Mutating a minibinder against myosin light chain alkali

The target was myosin light chain alkali from Pancrustacea, possibly a single domain of it: MLRAIHGANFVFSIYDFEGNGTVDAVNLGDMLRALNLNPTLATIEKLGGTKKKNEKKLKVDEFLPIYSQVKKDKEQGNFDDFLEALKLYDKEENGTMMAAELAHTLLSLGERLSDVETDQVIADCLDKEDDEGFVPYEPFLKKMMA

The starting binder was: MSREERRRRRRSRRVLGRLDRDELIIFRHLLLAQFVAALREPGISAAEAVEAVLESAYRFLEAVERRRARQ

Co-folded model of the target and the binder:
């Protein structure tokens, strides 16, 4: 879809710090994640991602094929992978986790950012806590990934 | 927390408050994907996961800031 290609160019332009048509390959993983993809670390390294700054630069014509390849191999099906990761915190195996654990992890980020911006990013995605402090994590993930 | 870290945080908060709708959507996708990836690491603590998410967040916000400075 034309929007998907437009989004990839937009993300590339954000990470093109020098404005010269290149990005540092250390950012490849985060660029793909910003485009709602979830490549493994092994895939990122195989496709040219680096661990250190200033080792490799990528041009947009090198990035777009990488994006297309990962998009074909890893799509929204990774929602199940996110669910499996959060299930590690679901001790009662009932589709909920303690809001305190989720909120402490993400609100530590929010404490370092303003309360208003944190509400824009996270709070709209959280459902109301039950009487014991638990929230359903599947609706949370659906909202975060929309 | 160091003086450099406090400065980085203040700059990032200013940028975050000015993200447009498309930038905010991208920011949410990045945070979620990085948070879940960090949680899948064997033996990782909640604190370590938060630090990974924060670094990705700061890099993105700094990238947006630099892009806007060129305009």
């Amino acid at each position: 879809m034309l929007r998907a290609i437009h989004g990839a160019n937009f993300v590339f332009s954000i990470y093109d710090f020098e404005g010269n048509g290149t990005v540092d390959a250390v950012n490849l993983g985060d660029m793909l994640r910003a485009l709602n993809l979830n490549p493994t670390l092994a895939t990122i390294e195989k496709l040219g991602g680096t661990k250190k700054k200033n080792e490799k630069k990528l041009k947009v014509d090198e990035f777009l094929p990488i994006y297309s390849q990962v998009k074909k191999d890893k799509e929204q099906g990774n929602f199940d992978d996110f669910l499996e990761a959060l299930k590690l915190y679901d001790k009662e195996e009932n589709g909920t986790m303690m809001a305190a654990e989720l909120a402490h992890t993400l609100l530590s980020l929010g404490e370092r950012l303003s309360d208003v911006e944190t509400d824009q990013v996270i709070a709209d995605c959280l459902d109301k806590e039950d009487d014991e402090g638990f929230v359903p994590y599947e609706p949370f993930l659906k909202k975060m990934m929309a | 927390m160091s003086r450099e870290e406090r400065r980085r945080r203040r700059r990032s908060r200013r940028v975050l408050g000015r993200l447009d709708r498309d930038e905010l959507i991208i920011f949410r996708h990045l945070l979620l994907a990085q948070f879940v990836a960090a949680l899948r690491e064997p033996g990782i603590s909640a604190a370590e996961a938060v630090e990974a998410v924060l670094e990705s967040a700061y890099r993105f916000l700094e990238a947006v800031e630099r892009r806007r400075a060129r305009q």

Every structure and every effect on binding described here was computed, and none was measured.

Trial 1. The binder's Leu30, which rested against the target's Asp30 from helix 2, was mutated to Tyr. The resulting binder was predicted to stick less well than the starting design, which remained the incumbent. The variant could not be placed reliably on the target, so its contacts offered no explanation, though the larger ring may have lacked room.

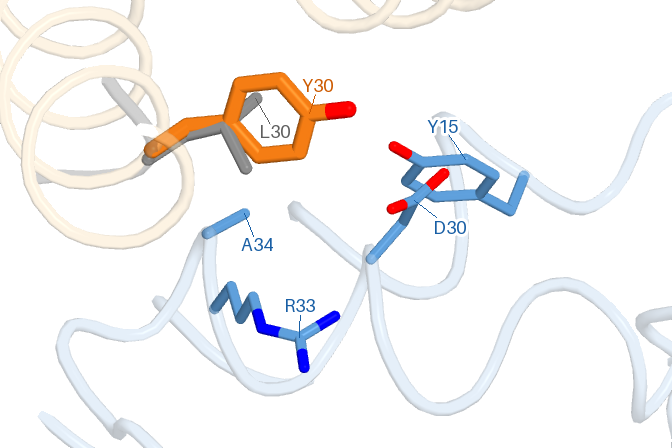
Leu30 to Tyr, with the old side chain in gray, the new one in orange, and target residues Tyr15, Asp30, Arg33 and Ala34 in blue. Throughout, dashed lines are the polar contacts of just the one model drawn; some don't hold up in repeat predictions, and the text doesn't count them.

Trial 2. Phe60 to Arg replaced a ring in binder helix 3 that lay against the target's Ile14 and Tyr15. Were it adopted, the target was expected to be held more weakly. No dependable bound structure emerged, but a charged, flexible side chain was probably a poor substitute on this hydrophobic patch.

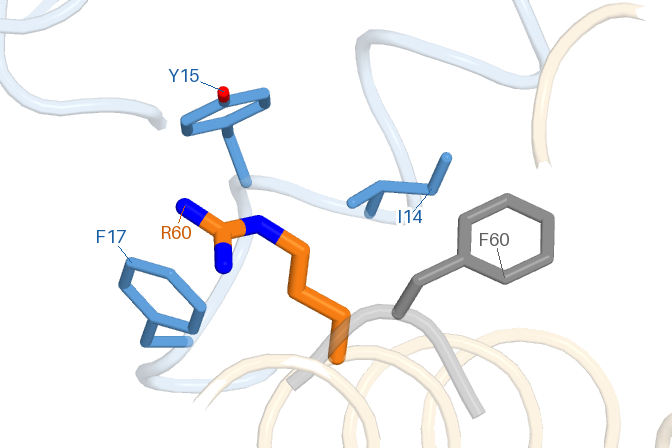
Phe60 to Arg, with target residues Ile14, Tyr15 and Phe17.

Trial 3. Leu30 to Phe returned to the binder position beside the target's Asp30. Following this mutation, the design was predicted to bind more weakly. The ring touched target Asp30 and Ala34, and binder Arg28 gained a contact with target Cys125. Since Phe lacks the hydroxyl of Tyr and also lost, aromatic bulk was the likely problem for both.

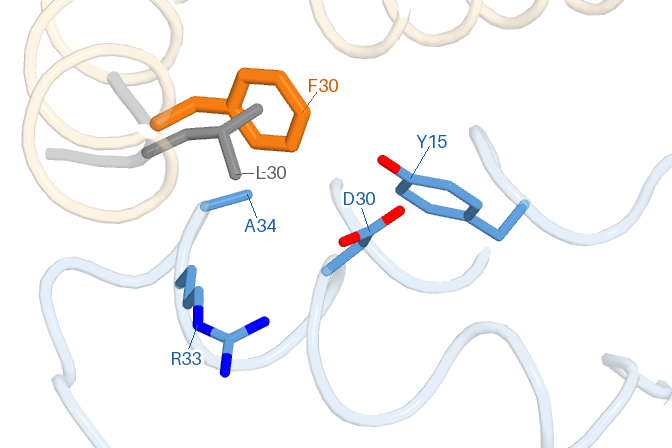
Leu30 to Phe, with target residues Tyr15, Asp30, Arg33 and Ala34.

Trial 4. Glu51 to Gln removed a charge from binder helix 3, at a residue with no consistent target contact. Relative to the incumbent, computed affinity was neither raised nor lowered, and Glu stayed. Gln found no lasting partner either, which probably explained the indifference.

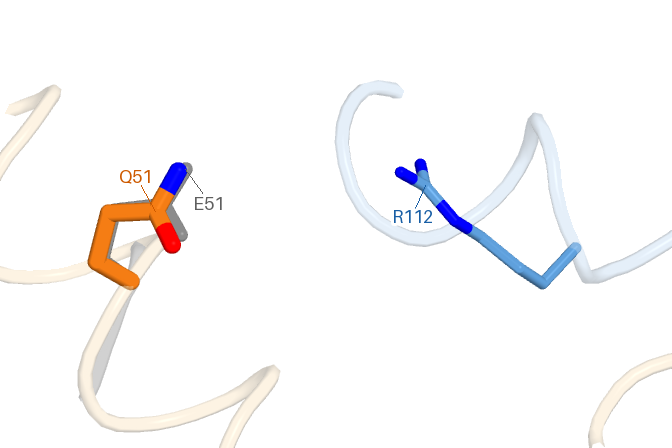
Glu51 to Gln, with target residue Arg112.

Trial 5. Glu23 to Gln altered a residue in binder helix 2 that leaned on the target's Phe10. Benchmarked against the incumbent, the variant ranked lower for predicted binding. Gln still touched Phe10, and binder Arg9 was no longer close to the like charge of target Arg112. Neither observation explained the loss. Because the two side chains are nearly the same shape, the negative charge may have mattered.

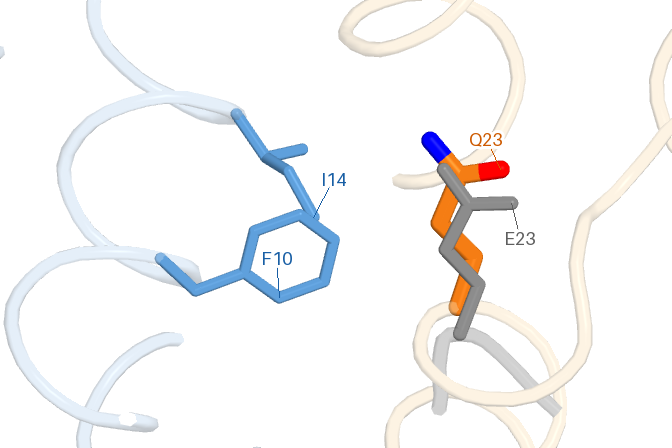
Glu23 to Gln, with target residues Phe10 and Ile14.

Trial 6. Glu23 to Asn put a shorter neutral side chain at the same contact with the target's Phe10. With it introduced, the computed verdict for binding was impairment. Asn only grazed target Phe10 and Ile14, and binder Ile26 lost target Val11, although binder Gln34 gained a hydrogen bond to target Arg33. Shorter reach may have contributed, but the feature shared with Gln was the missing charge.

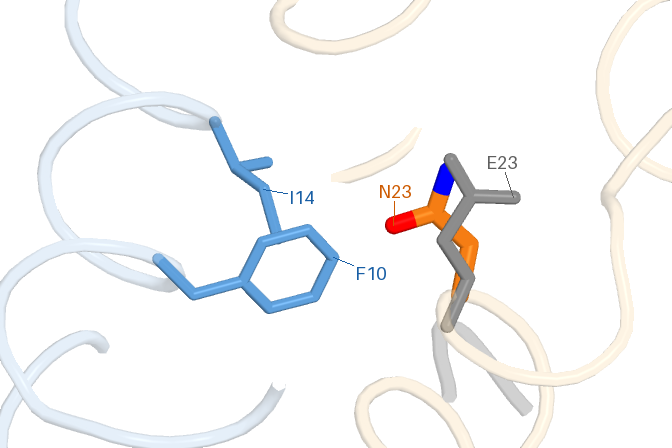
Glu23 to Asn, with target residues Phe10 and Ile14.

Trial 7. Val36 to Ile slightly enlarged a residue in binder helix 2 that touched the target's Phe82. The binder bearing it was predicted to stick about as well as the incumbent, and the mutation was set aside. Ile reached target Leu86 as well as Phe82, but one extra carbon apparently added too little to matter.

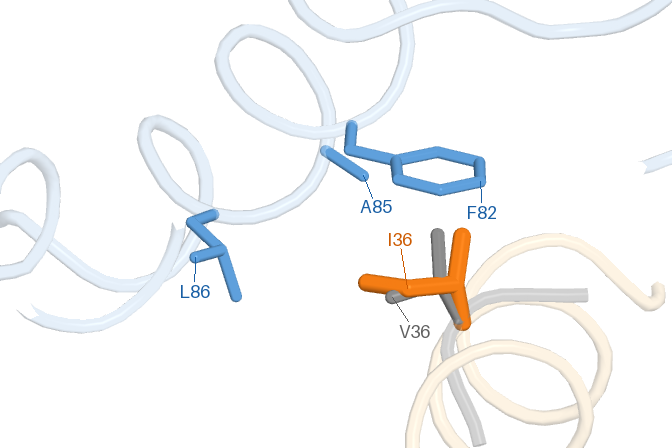
Val36 to Ile, with target residues Phe82, Ala85 and Leu86.

Trial 8. Val36 to Phe placed an aromatic ring at that same contact with the target's Phe82. With this mutation, the target was expected to be held more tightly, and the variant became the incumbent. The ring met target Phe82 and Ala85. Elsewhere, binder Arg28 gained a hydrogen bond to the backbone of target Val121 and a contact with Cys125, while binder Phe35 and Leu39 lost target Leu102 and Tyr89, respectively. The broad ring plausibly filled this hydrophobic site better than Val or Ile.

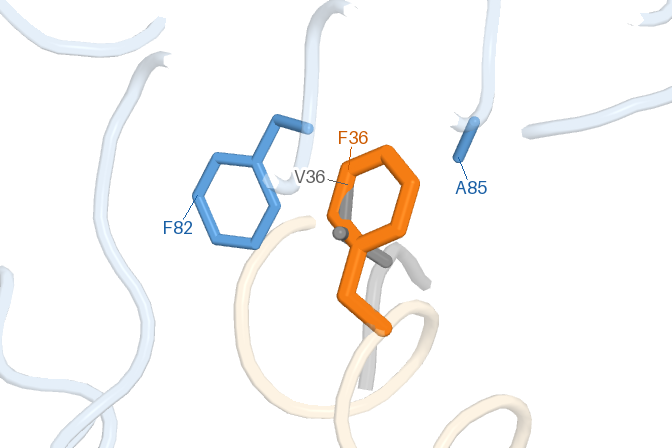
Val36 to Phe, with target residues Phe82 and Ala85.

Trial 9. Ile25 to Met changed a residue in binder helix 2 that only brushed the target's Ala146. Following the mutation, modelled binding was weaker. Met made no stable contact, binder Phe27 lost target Val121, and binder Arg28 lost its hydrogen bond to that residue's backbone. The branched Ile may have helped position its neighbors despite touching little itself.

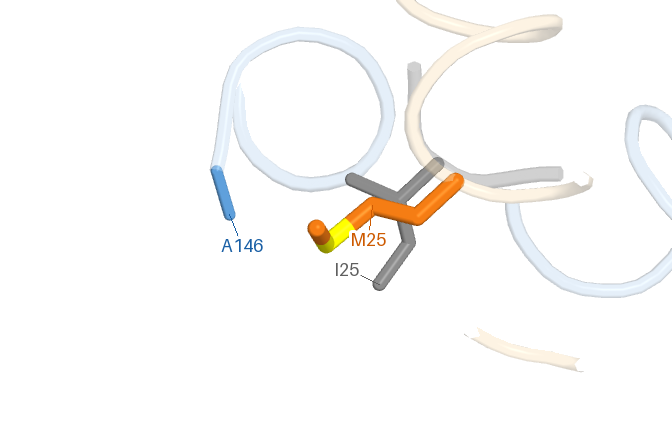
Ile25 to Met, with target residue Ala146.

Trial 10. Ala63 to Gly removed a methyl group in binder helix 3 that sat against the target's Ile14 and Phe17. Relative to the incumbent, predicted affinity was raised, and Gly63 was carried forward with Phe36. Gly made only faint contact with those target residues, but binder Leu16, Leu31 and Leu54 gained contacts with target Thr118, Leu109 and Leu113, respectively. Glycine usually destabilizes a helix, so the benefit perhaps came from letting the binder settle differently against the target.

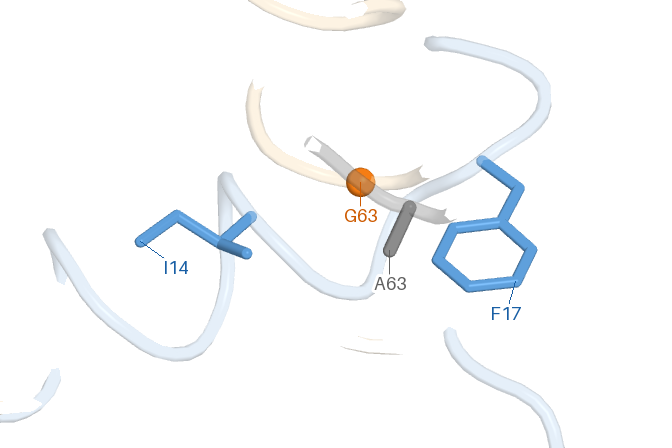
Ala63 to Gly, with target residues Ile14 and Phe17.

Trial 11. Leu30 to Tyr was tried on the new incumbent, where the leucine touched the target's Asp30 and Ala34. Benchmarked against that design, the variant ranked far lower for predicted binding. Tyr kept both contacts and formed a hydrogen bond to Asp30, which also gained a hydrogen bond from binder Gln34 and a salt bridge with binder Arg59. However, binder Leu32 and Phe35 lost target Phe82 and Leu106, respectively. The ring probably disturbed the seating of helix 2, at a cost the new polar bonds could not repay.

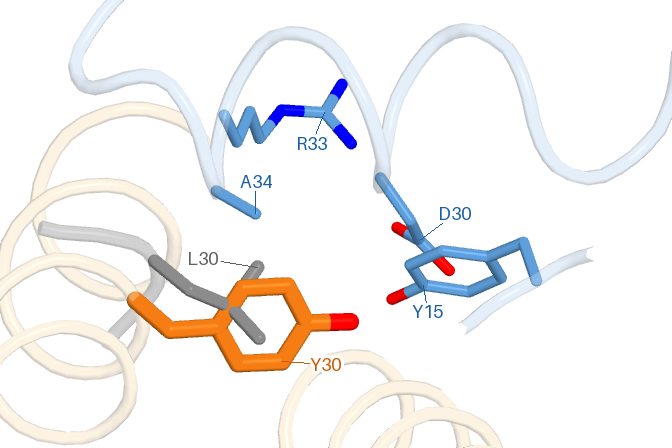
Leu30 to Tyr, with target residues Tyr15, Asp30, Arg33 and Ala34.

Trial 12. Leu24 to Lys put a charge in binder helix 2 where the leucine had touched the target's Val121. The computed verdict for binding was essentially no change, so Leu stayed. Lys only skimmed Val121, while binder His29 picked up target Ala34. The leucine's contact apparently contributed little.

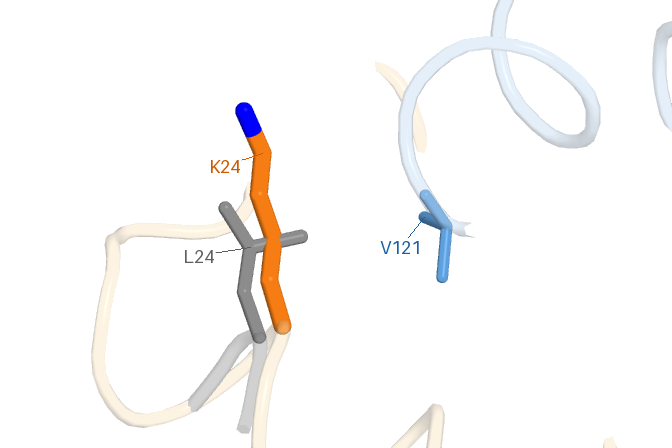
Leu24 to Lys, with target residue Val121.

Trial 13. Phe27 to Tyr and Leu31 to Val in binder helix 2 were combined with Arg66 to Met and Arg70 to Ser in helix 3. Phe27 had touched target Val121, and Leu31 target Leu109 and Ile122. Arg66 had lain against target Phe17 and hydrogen-bonded to its backbone, while Arg70 had bonded to the backbone of target Ser13, Asp16 and Phe17 and touched Gly19. The binder bearing all four was predicted to stick about as well as the incumbent, and none was kept. Tyr27 and Met66 preserved the packing, Val31 only grazed target Leu107, and Ser70 had no regular partner. The lost hydrogen bonds may have been dispensable, though gains and losses could also have cancelled.

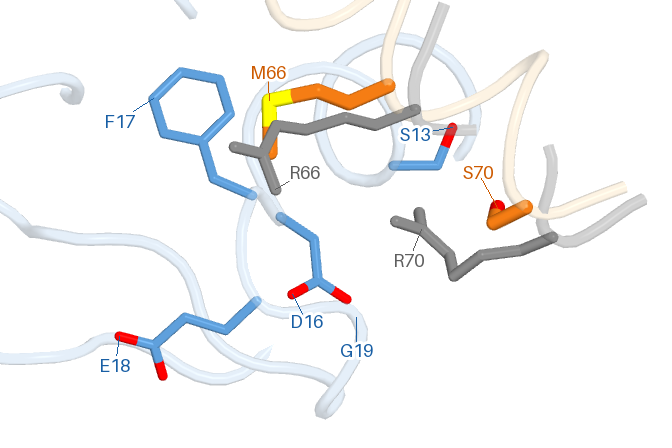
Arg70 to Ser and Arg66 to Met, with target residues Ser13, Asp16, Phe17, Glu18 and Gly19.

Trial 14. Leu32 to His changed a residue in binder helix 2 nestled among the target's Phe82, Leu141, Met144 and Met145. Were it adopted, the target was expected to be held about equally tightly, so the incumbent stood. Of those partners His kept only Met144, adding a hydrogen bond to its backbone, and binder Phe36 also reached Met144. These gains may have offset the lost hydrophobic packing.

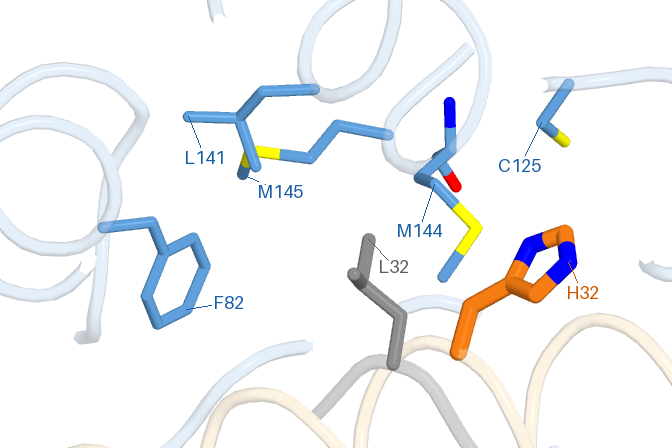
Leu32 to His, with target residues Phe82, Cys125, Leu141, Met144 and Met145.

Trial 15. Phe35 to Leu shrank a residue in binder helix 2 that pressed on the target's Thr105 and Leu106. Following the mutation, the design was predicted to bind about as strongly as before, and Phe was retained. Leu made only marginal contact with Leu106, which suggested that the ring's packing was not essential.

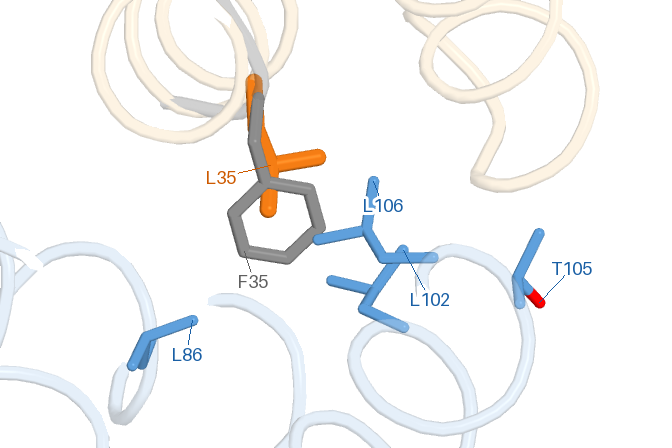
Phe35 to Leu, with target residues Leu86, Leu102, Thr105 and Leu106.

Trial 16. Asp22 to Glu and Gln34 to Arg in binder helix 2 came with Ala46 to Met and Arg59 to Val in helix 3. Asp22 had touched target Leu2, and Gln34 had lain against and hydrogen-bonded to target Arg33. Ala46 had lacked a consistent partner, and Arg59 had hydrogen-bonded to target Asn27. Relative to the incumbent, predicted affinity was raised, and all four were adopted. Glu22 now met target Phe10, Met46 reached target Tyr89 and Thr105, and Val59 sat against target Tyr15 and Phe17. Arg34 still touched Arg33, but without the hydrogen bond and with like charges close together. New packing on aromatic residues plausibly outweighed that repulsion, although no single mutation could be credited.

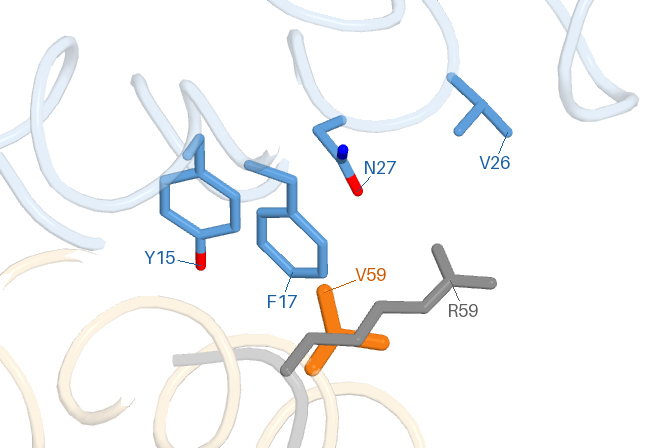
Arg59 to Val, with target residues Tyr15, Phe17, Val26 and Asn27.

The best design overall carried Asp22 to Glu, Gln34 to Arg, Val36 to Phe, Ala46 to Met, Arg59 to Val and Ala63 to Gly. It ranked far above the start for predicted binding, and its interface was modelled with confidence.

Its sequence was: MSREERRRRRRSRRVLGRLDREELIIFRHLLLARFFAALREPGISMAEAVEAVLESAYVFLEGVERRRARQ

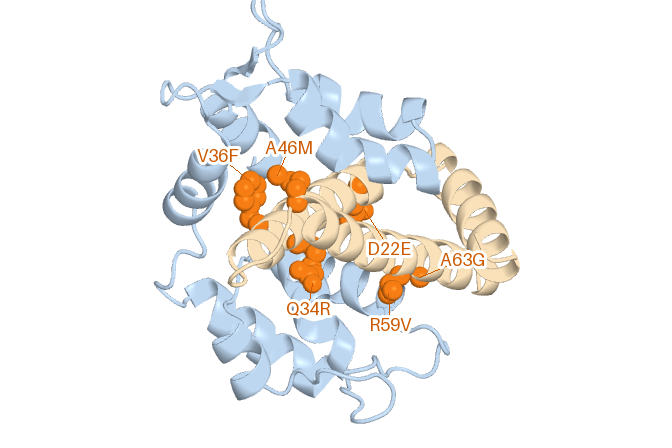
The whole final complex, with the target in pale blue, the binder in pale orange, and side chains that differ from the start as orange spheres.

Against this target, the predictions favored a binder with well-fitted hydrophobic side chains along helices 2 and 3. Position 36 did best with an aromatic ring, which in the final design met target Phe82, Leu86 and Leu141. The target patch of Ile14, Tyr15 and Phe17 suited Phe at binder position 60 and the tiny Gly at 63. Val59 on that patch and Met46 by target Tyr89 were favored only as part of a group with Glu22 and Arg34. Binder positions 24, 32, 35 and 51 tolerated the substitutions tried, as did 27, 31, 66 and 70 when changed together.

The predictions also favored keeping the binder's medium-sized Leu30 against target Asp30 and Ala34, its acidic Glu23 by target Phe10, and its branched Ile25. The changes to avoid, on this computed evidence, were an aromatic ring at 30 (even one that added a hydrogen bond), a neutral amide at 23, Met at 25 and Arg at 60.